User: The target is an aldoketomutase from Actinomycetota: MARFLHTMVRITDPDQSRAFYEALGFTFAGDFDIVRDGQREATNYFFSLGEQESVLELTYNHDGRTYDLGTGYGHIAVGVDDLDGSLAKLREQGIEPEREPYAVREGGSRLTFVRDPDGYRIELIERR
The starting antibody Fv is: VH: EVQLVESGGGLIQPGGSLRLSCVVSGFTVNKNVMSWIRQAPGKGLEWVSVIILEELTKYADSVKGRFTISRDSSQNTLYLQMNSLRAEDTAVYYCARWGKGFSAWGQGTLVTVSS VL: DIQMTQSPSPLSASVGDRVTITCQASQDILKYVNWYQQKPGKAPKLLIHDATNLQAGVPSRFSGSGSGTDFTFTISSLQPEDIATYYCQQAKEEPLTFGGGTKVEIK

Predicted complex (target, then binder):
């Protein structure tokens, strides 16, 4: 039986990324260095959400590289209890949603999209 | 009610081995970040080990290569296998759940390493 | 590794006094400091996470402040049941490290 473990994305600033995902309810779980030929090449940061095993891995390469997301990336969806509260925390970081929260259907869950510090789109859906 | 109960401590000679157990109730051990933290008599707290996603583990340098953290989800139990014990490993060993801080702790089990 | 230097240790105060404990990190840890209370023979108890956030059920006389490298834990009016050793702990990176502890005693 297969189980989903985590997804990984590459990041350029671990402190900014941690602050972003913590505002969405993620919790830092640990960090693990990748060492090659005696040199620290990368650090993997793992984050958990609720009573789930690590669901997000953020990989930081120490050589200052940047990344091109291309055209094929879509988004990661995150359910939050308090969408307005989550957005307020993100605004303290200078991050605005793509638009004001909306519902697709009358009585449906409110949602919007934000981008993390490296440009990865995150769909935020209010779930209580 | 969240509860963590450690066992398996005792008196052991240097070079010996012990396995500590921490039986958990009120939450699922394999869905939480779990750690061992120790405290030498009269001293402060020292982080020992953590287990996260699918048996990813990390250790303090002082125990790396000698200690192994593991868990058994069917028994909802966390373990610490301690090999090649040294006098400086003498401590009360706590298991704890990590979240935004170590929010739940067991009562601790004493390990004494002495000739 | 990040060292946490805690002071004073020990500390004597009278019931009703304002008690202040400080913790200094060897490098910038942003807001990632936690505070614990440990009574003799007991496990530590988390009081404050991320510098300022009080755990549920913790009396409001306990508070925390600071960011970067300098952090403060305050008991606004010391009660007899607050006799304990208090620890700070950085959560910026592993290995997670604790301060040396501050034993608070009644004069």
């Amino acid at each position: 039986m297969a189980r989903f473990l985590h997804t990984m994305v590459r990041i350029t600033d671990p402190d900014q990324s941690r602050a972003f995902y913590e505002a969405l309810g993620f919790t830092f779980a640990g960090d693990f260095d990748i060492v090659r030929d005696g040199q620290r090449e990368a650090t993997n940061y793992f984050f958990s959400l609720g009573e789930q095993e690590s669901v997000l891995e953020l990989t930081y390469n120490h050589d200052g590289r940047t990344y091109d997301l291309g055209t094929g990336y879509g988004h990661i969806a995150v359910g939050v209890d308090d969408l307005d509260g989550s957005l307020a925390k993100l605004r303290e970081q200078g991050i605005e949603p793509e638009r004001e929260p909306y519902a697709v259907r009358e009585g449906g869950s409110r949602l919007t999209f934000v981008r993390d510090p490296d440009g990865y789109r995150i769909e935020l859906i209010e779930r209580r | 009610e969240v509860q963590l109960v450690e066992s398996g401590g005792g008196l052991i000679q240097p070079g010996g081995s012990l396995r500590l157990s921490c039986v958990v109730s009120g939450f699922t051990v394999n869905k939480n970040v779990m750690s061992w933290i120790r405290q030498a008599p009269g001293k402060g707290l020292e982080w020992v080990s953590v287990i996260i996603l699918e048996e990813l583990t990390k250790y303090a340098d002082s125990v790396k290569g000698r200690f192994t953290i593991s868990r058994d989800s069917s028994q909802n139990t966390l373990y610490l296998q301690m090999n090649s014990l040294r006098a400086e490993d003498t401590a009360v060993y706590y298991c704890a759940r990590w979240g935004k801080g170590f929010s739940a702790w067991g009562q601790g089990t004493l390990v004494t390493v002495s000739s | 590794d990040i060292q946490m230097t805690q002071s004073p240790s020990p500390l004597s105060a009278s019931v009703g006094d304002r008690v202040t404990i400080t913790c200094q990190a060897s490098q910038d840890i942003l807001k990632y400091v936690n505070w614990y209370q440990q009574k003799p023979g007991k496990a530590p108890k988390l009081l404050i996470h991320d510098a300022t956030n009080l755990q549920a059920g913790v009396p409001s006389r306990f508070s925390g402040s600071g960011s970067g490298t300098d952090f403060t834990f305050t008991i606004s009016s010391l009660q007899p049941e607050d006799i304990a050793t208090y620890y700070c702990q950085q959560a910026k990176e592993e290995p997670l490290t604790f301060g040396g502890g501050t034993k608070v005693e009644i004069k």
Where is the site?

Model: It spans a helix carrying D15, R18 and E22, strand residues including T27 to D33 and F46, and the E51 to E53 loop. Target residues have no prefix; H: and L: mark the heavy and light chains, each numbered sequentially. All structures and binding outcomes here are computed, not measured.

User: What does H:I52L + L:E93D do? H:I52 packs against A29, F32 and F46, while L:E93 grazes D31.

Model: Predicted affinity is much lower, with no reliable pose. Leucine branches differently from isoleucine and may fit this hydrophobic patch poorly, but either mutation could be responsible.

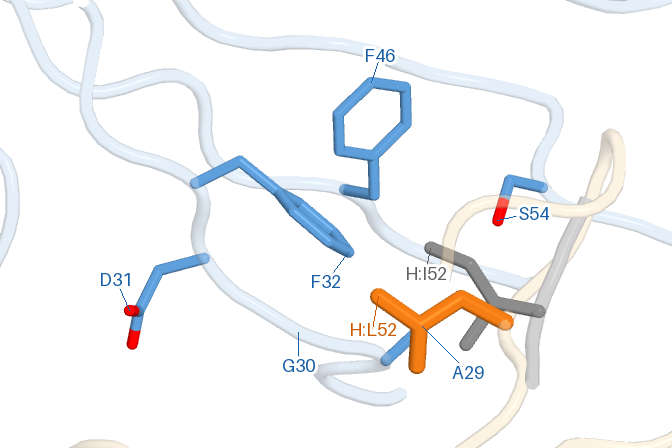
H:I52L overlaid on the baseline pose near A29, F32 and F46, with the old side chain gray, the new one orange and target residues blue. Here and below, any dashes link polar atoms that lie close in one sampled model; the discussion ignores those that don't recur across predictions.

User: And H:L53E + H:L56I + H:G99R + L:K31P? H:L53 touches F46, E53 and S54, and H:L56 touches F32 and F46. H:G99 brushes T27, and L:K31 brushes E22.

Model: This mutant has much lower predicted affinity and cannot be placed with confidence. A glutamate beside E53 might be repelled, though that is only one of four suspects.

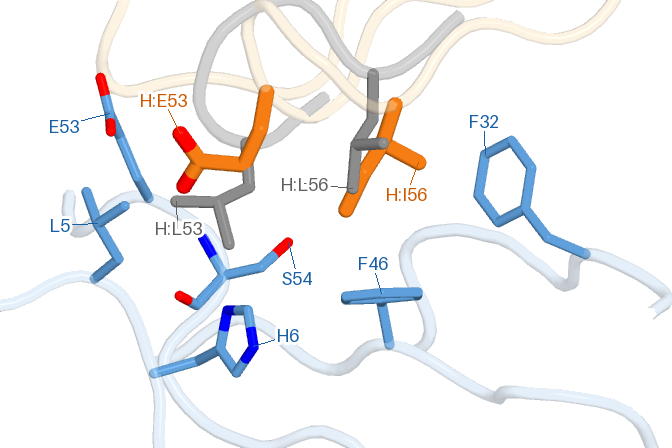
H:L53E and H:L56I overlaid on the baseline pose near F32, F46 and E53.

User: What about H:N30V + L:Y32L? H:N30 skims R3 and E53; L:Y32 lies against R18 and E22 and hydrogen-bonds to E22.

Model: Again predicted affinity is far lower, and the pose is uncertain. Leucine has neither tyrosine's ring nor its hydroxyl, which plausibly matters here.

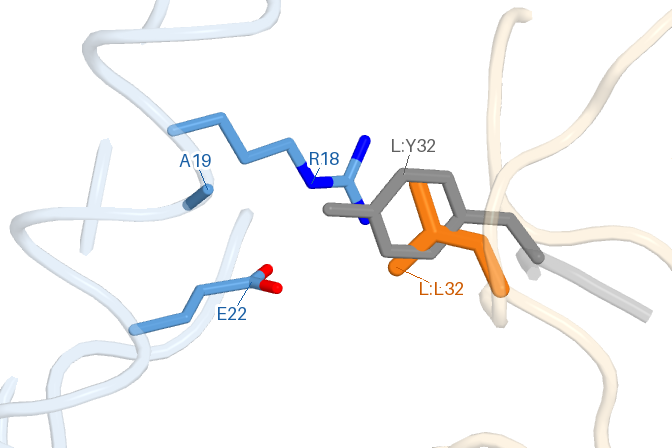
L:Y32L beside R18, A19 and E22.

User: How does H:K31R + L:E94S fare? H:K31 lightly touches E51 to E53. L:E94 packs against G30 and hydrogen-bonds with D31, despite their like charges.

Model: Predicted affinity is higher, making this the baseline. H:R31 rests against E53, and L:S94 hydrogen-bonds to D31 through both backbone and side chain. Keeping those bonds without the repulsion probably helps, although neither mutation is tested alone.

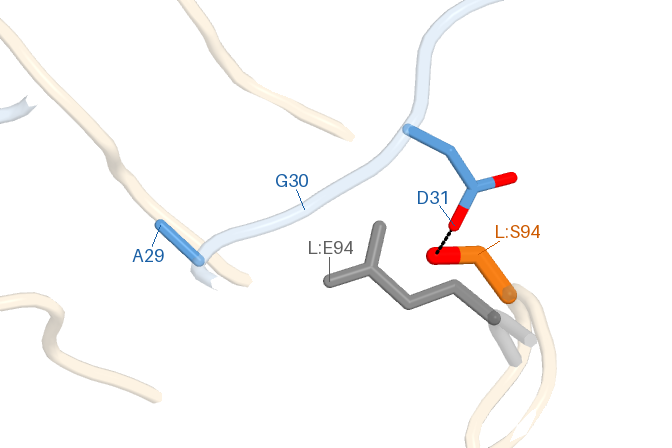
L:E94S beside A29, G30 and D31.

User: Take H:W98M + L:Y32W. H:W98 hydrogen-bonds to the F28 backbone, and L:Y32 holds R18 and E22.

Model: The pair gives lower predicted affinity. L:W32 still bonds to E22 and packs against D15 and R18, but H:M98 only grazes F28, and H:R31 leaves E53. Methionine lacks tryptophan's NH donor, a likely cost.

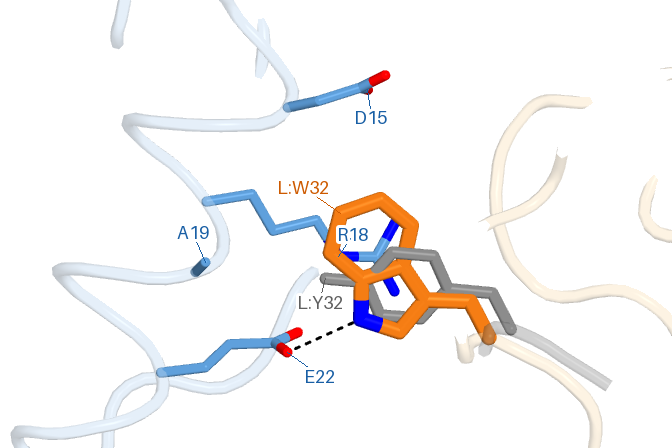
L:Y32W among D15, R18 and E22.

User: What happens with L:Y32D + L:E93D? The tyrosine contacts R18 and E22, and the glutamate is just within reach of D31.

Model: Predicted affinity is much lower. L:D32 forms a salt bridge with R18 but sits near E22, while L:D93 sits near D31. Packing on D15, A29 and E53 disappears too. Repulsion at both spots probably outweighs the bridge.

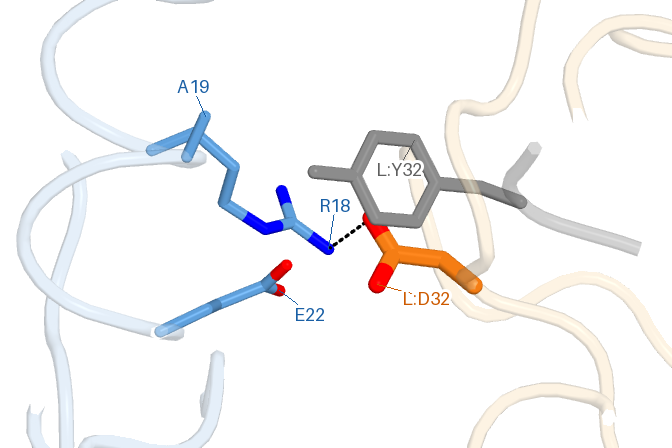
L:Y32D beside R18 and E22.

User: And H:L53Q + L:K92Y? H:L53 now lies against E53 and S54. L:K92 has a salt bridge with D15 and a backbone hydrogen bond to R18.

Model: With higher predicted affinity, this becomes the baseline. H:Q53 hydrogen-bonds to H6 and the backbones of L5 and E53, though H:R31 loses its E53 contact. L:Y92 keeps the R18 bond and both packs against and hydrogen-bonds to D15. Either set of new contacts could explain the gain.

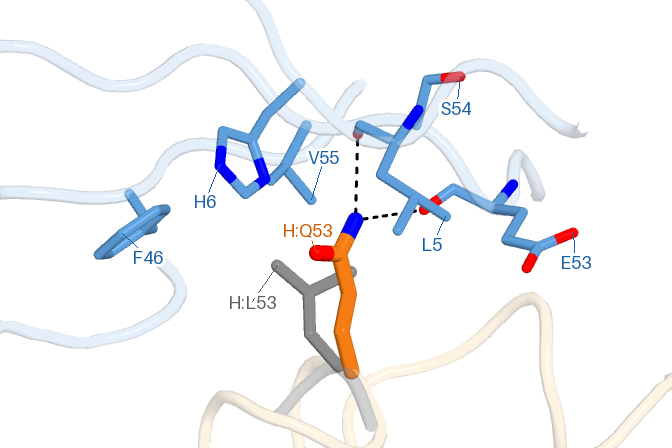
H:L53Q near L5, H6 and E53.

User: What of L:A91G + L:E93R? The L:A91 backbone bonds to R18, and L:E93 grazes F28 and D31.

Model: Predicted affinity is about the same, so the baseline stays. L:G91 retains the backbone bond. L:R93 forms salt bridges with D31 and D33 but approaches R40, which may offset the benefit.

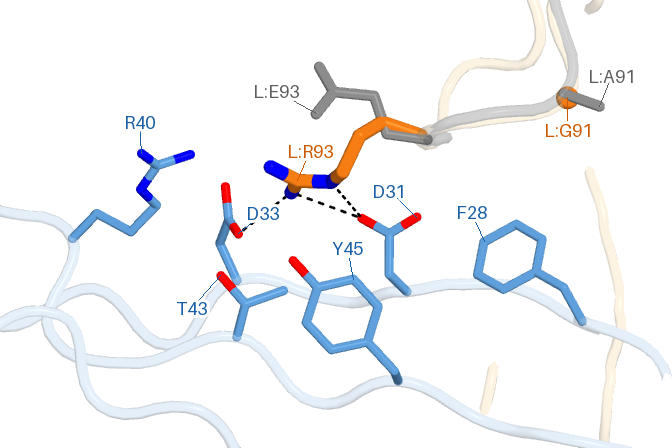
L:A91G and L:E93R near D31, D33 and R40.

User: Consider H:R31T + H:I52V + H:T57F + H:K58I. H:R31 packs against E51 and Q52, and H:I52 against A29 and F32. H:T57 brushes F32, while H:K58 leans on it and bonds to the D31 backbone.

Model: Together they lower predicted affinity. H:T31 touches E53, H:V52 keeps only A29, and H:F57 finds no steady partner. H:I58 packs against G30 and D31 without the hydrogen bond, and H:Q53 loses H6. Weaker coverage of F32 and fewer polar bonds may both contribute.

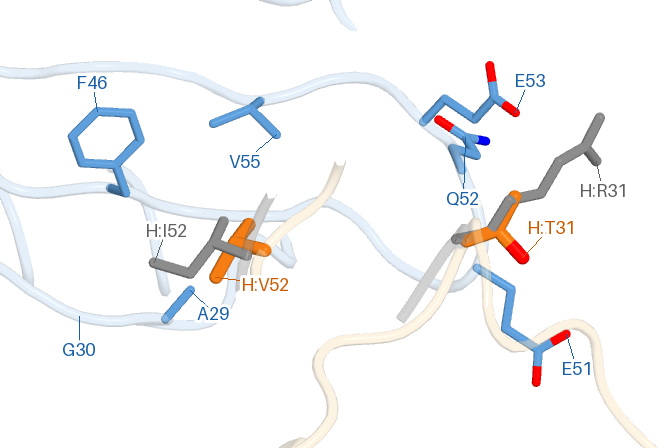
H:I52V and H:R31T near A29, F46 and E51 to E53.

User: How about H:R31S + H:K58R + H:R97S + L:Y32F? H:R31 touches E51 and Q52, H:K58 holds D31 and F32, H:R97 forms a salt bridge with E51, and L:Y32 contacts R18 and E22.

Model: Predicted affinity comes out far lower. H:R58 preserves the lysine's contacts, but H:S31 reaches only E51, H:S97 loses the bridge, and L:F32 touches only R18. Removing two positive charges by the acidic loop and the hydroxyl facing E22 could each be costly.

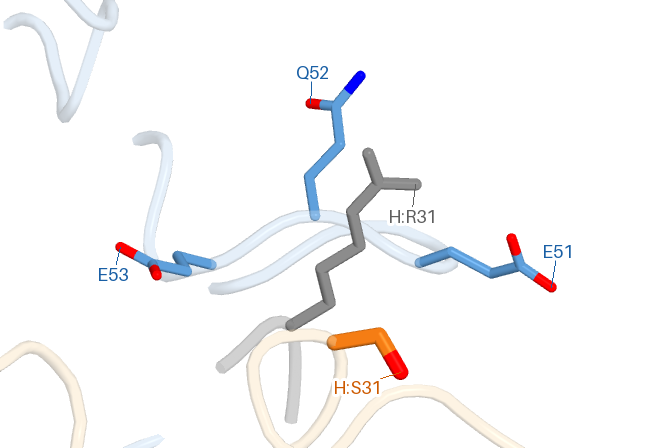
H:R31S beside E51, Q52 and E53.

User: And H:F27L + H:I52L? H:F27 skims E51, and H:I52 rests on A29 and F32.

Model: This mutant's predicted affinity is lower. H:L27 has no steady contact, and H:L52 shifts to F46. H:Q53 loses its H6 bond and H:R31 nears R3, suggesting that the substitutions unsettle neighboring residues.

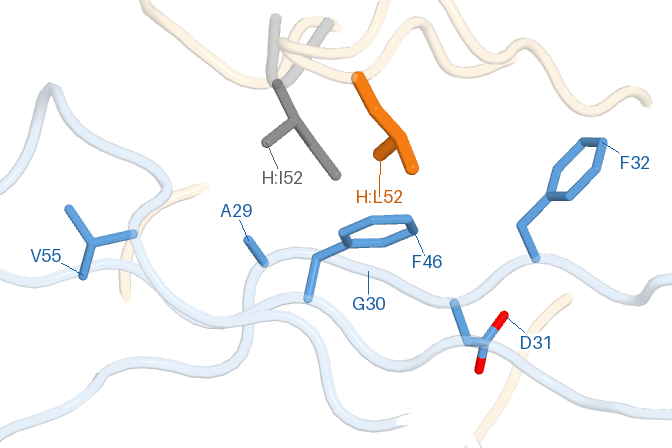
H:I52L near A29, F32 and F46.

User: What does H:Q53L + L:E93R give? H:Q53 bonds to L5, H6 and E53, while L:E93 lightly touches F28 and D31.

Model: There is little change in predicted affinity, and the baseline stands. H:L53 packs against F46 and S54, with a backbone bond to E53. L:R93 pairs with D31 and bonds to Y45, still near R40, while H:K58 loses D31 and F32. Gains and losses may cancel, or glutamine may simply be dispensable.

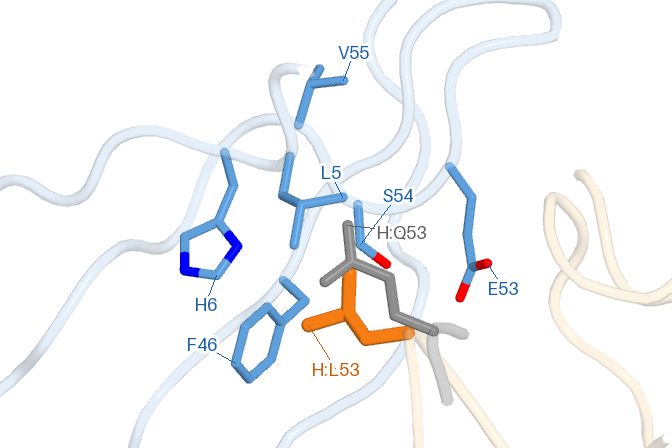
H:Q53L near F46, E53 and S54.

User: What about H:R31K + H:E54I + H:S103D + L:E93R? H:R31 packs against E51 and Q52, H:E54 and H:S103 have no steady contacts, and L:E93 grazes F28 and D31.

Model: Predicted affinity is higher, and all four carry into the baseline. H:I54 packs against L5, H6, F46 and V55. H:K31 makes backbone bonds with E51 and Q52, while H:T28 and H:N30 gain bonds to the same loop. L:R93 bridges D31 and D33, and H:D103 stays clear of the target. The H:I52 contact with A29 and H:Q53 bond to H6 are lost. Since L:E93R brings no net gain in its other pairings, the new hydrophobic packing and loop bonds are likelier explanations.

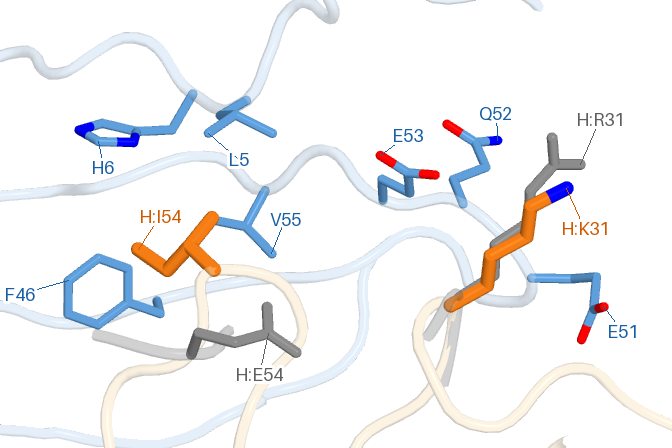
H:R31K and H:E54I near L5, F46, V55 and E51 to E53.

User: And L:Y32R + L:R93N? L:Y32 contacts R18 and E22, and L:R93 pairs with D31 and D33, close to R40.

Model: The result is lower predicted affinity. L:R32 forms a salt bridge with E22 but crowds the like-charged R18. L:N93 merely brushes D31, and H:T28 loses a bond to E51. Repulsion and the missing bridges may share the blame.

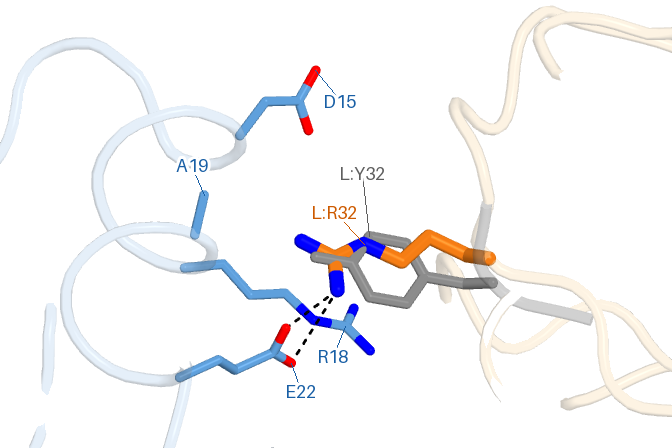
L:Y32R beside R18 and E22.

User: How does H:F27I + L:L96A compare? H:F27 only skims E51, and L:L96 only skims F28.

Model: Predicted affinity is essentially unchanged, so neither is kept. H:I27 still grazes E51, L:A96 has no steady contact, and L:S94 loses one bond to D31. Both mutated positions appear peripheral.

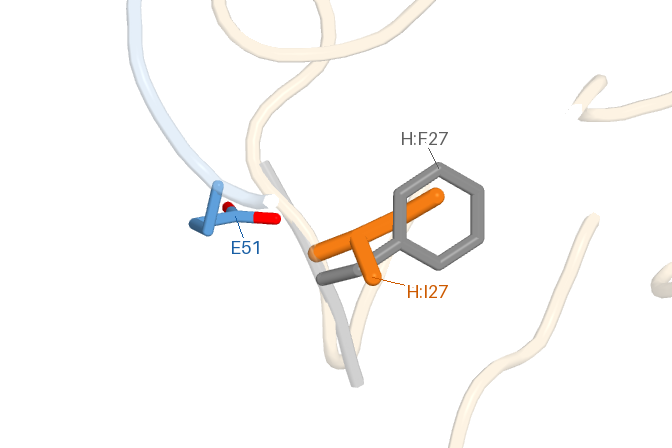
H:F27I near E51.

User: Which design is best overall?

Model: The one carrying H:L53Q + H:E54I + H:S103D + L:K92Y + L:E93R + L:E94S, with H:K31 restored. Its predicted affinity is much higher than the start's, and its modelled interface is confident.

Its sequence is: VH: EVQLVESGGGLIQPGGSLRLSCVVSGFTVNKNVMSWIRQAPGKGLEWVSVIIQIELTKYADSVKGRFTISRDSSQNTLYLQMNSLRAEDTAVYYCARWGKGFDAWGQGTLVTVSS VL: DIQMTQSPSPLSASVGDRVTITCQASQDILKYVNWYQQKPGKAPKLLIHDATNLQAGVPSRFSGSGSGTDFTFTISSLQPEDIATYYCQQAYRSPLTFGGGTKVEIK

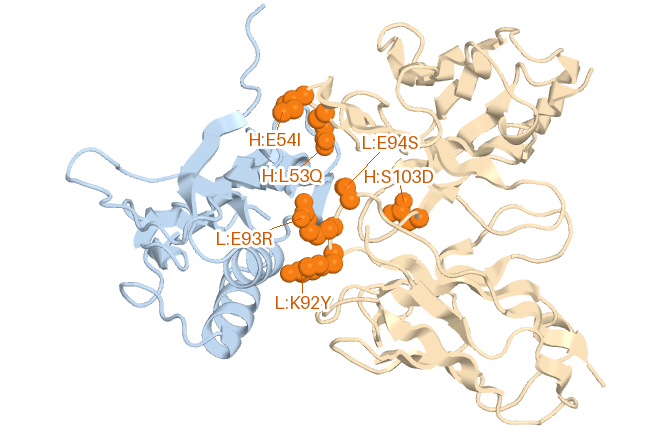
The final complex, with the target pale blue, the binder pale orange and side chains that differ from the start as orange spheres.

User: What does this target want from a binder?

Model: The predictions favor hydrophobic side chains over L5, F32, F46 and V55, supplied by H:I52, H:I54 and H:L56. The E51 to E53 loop takes hydrogen bonds from H:T28, H:N30, H:K31, H:N32 and H:Q53, while H:W98 and H:K58 donate to the backbones of F28 and D31. On the helix, neutral rings with hydroxyls suit the mixed charges: L:Y32 at R18 and E22, and L:Y92 at D15. Near D31, the favored design has small, polar L:S94 and positive L:R93.

The predictions argue against adding acids near D31 or E22, stripping those backbone donors, or replacing H:I52 or L:Y32. Every mutant at those two positions has lower predicted affinity, though each also carries other mutations.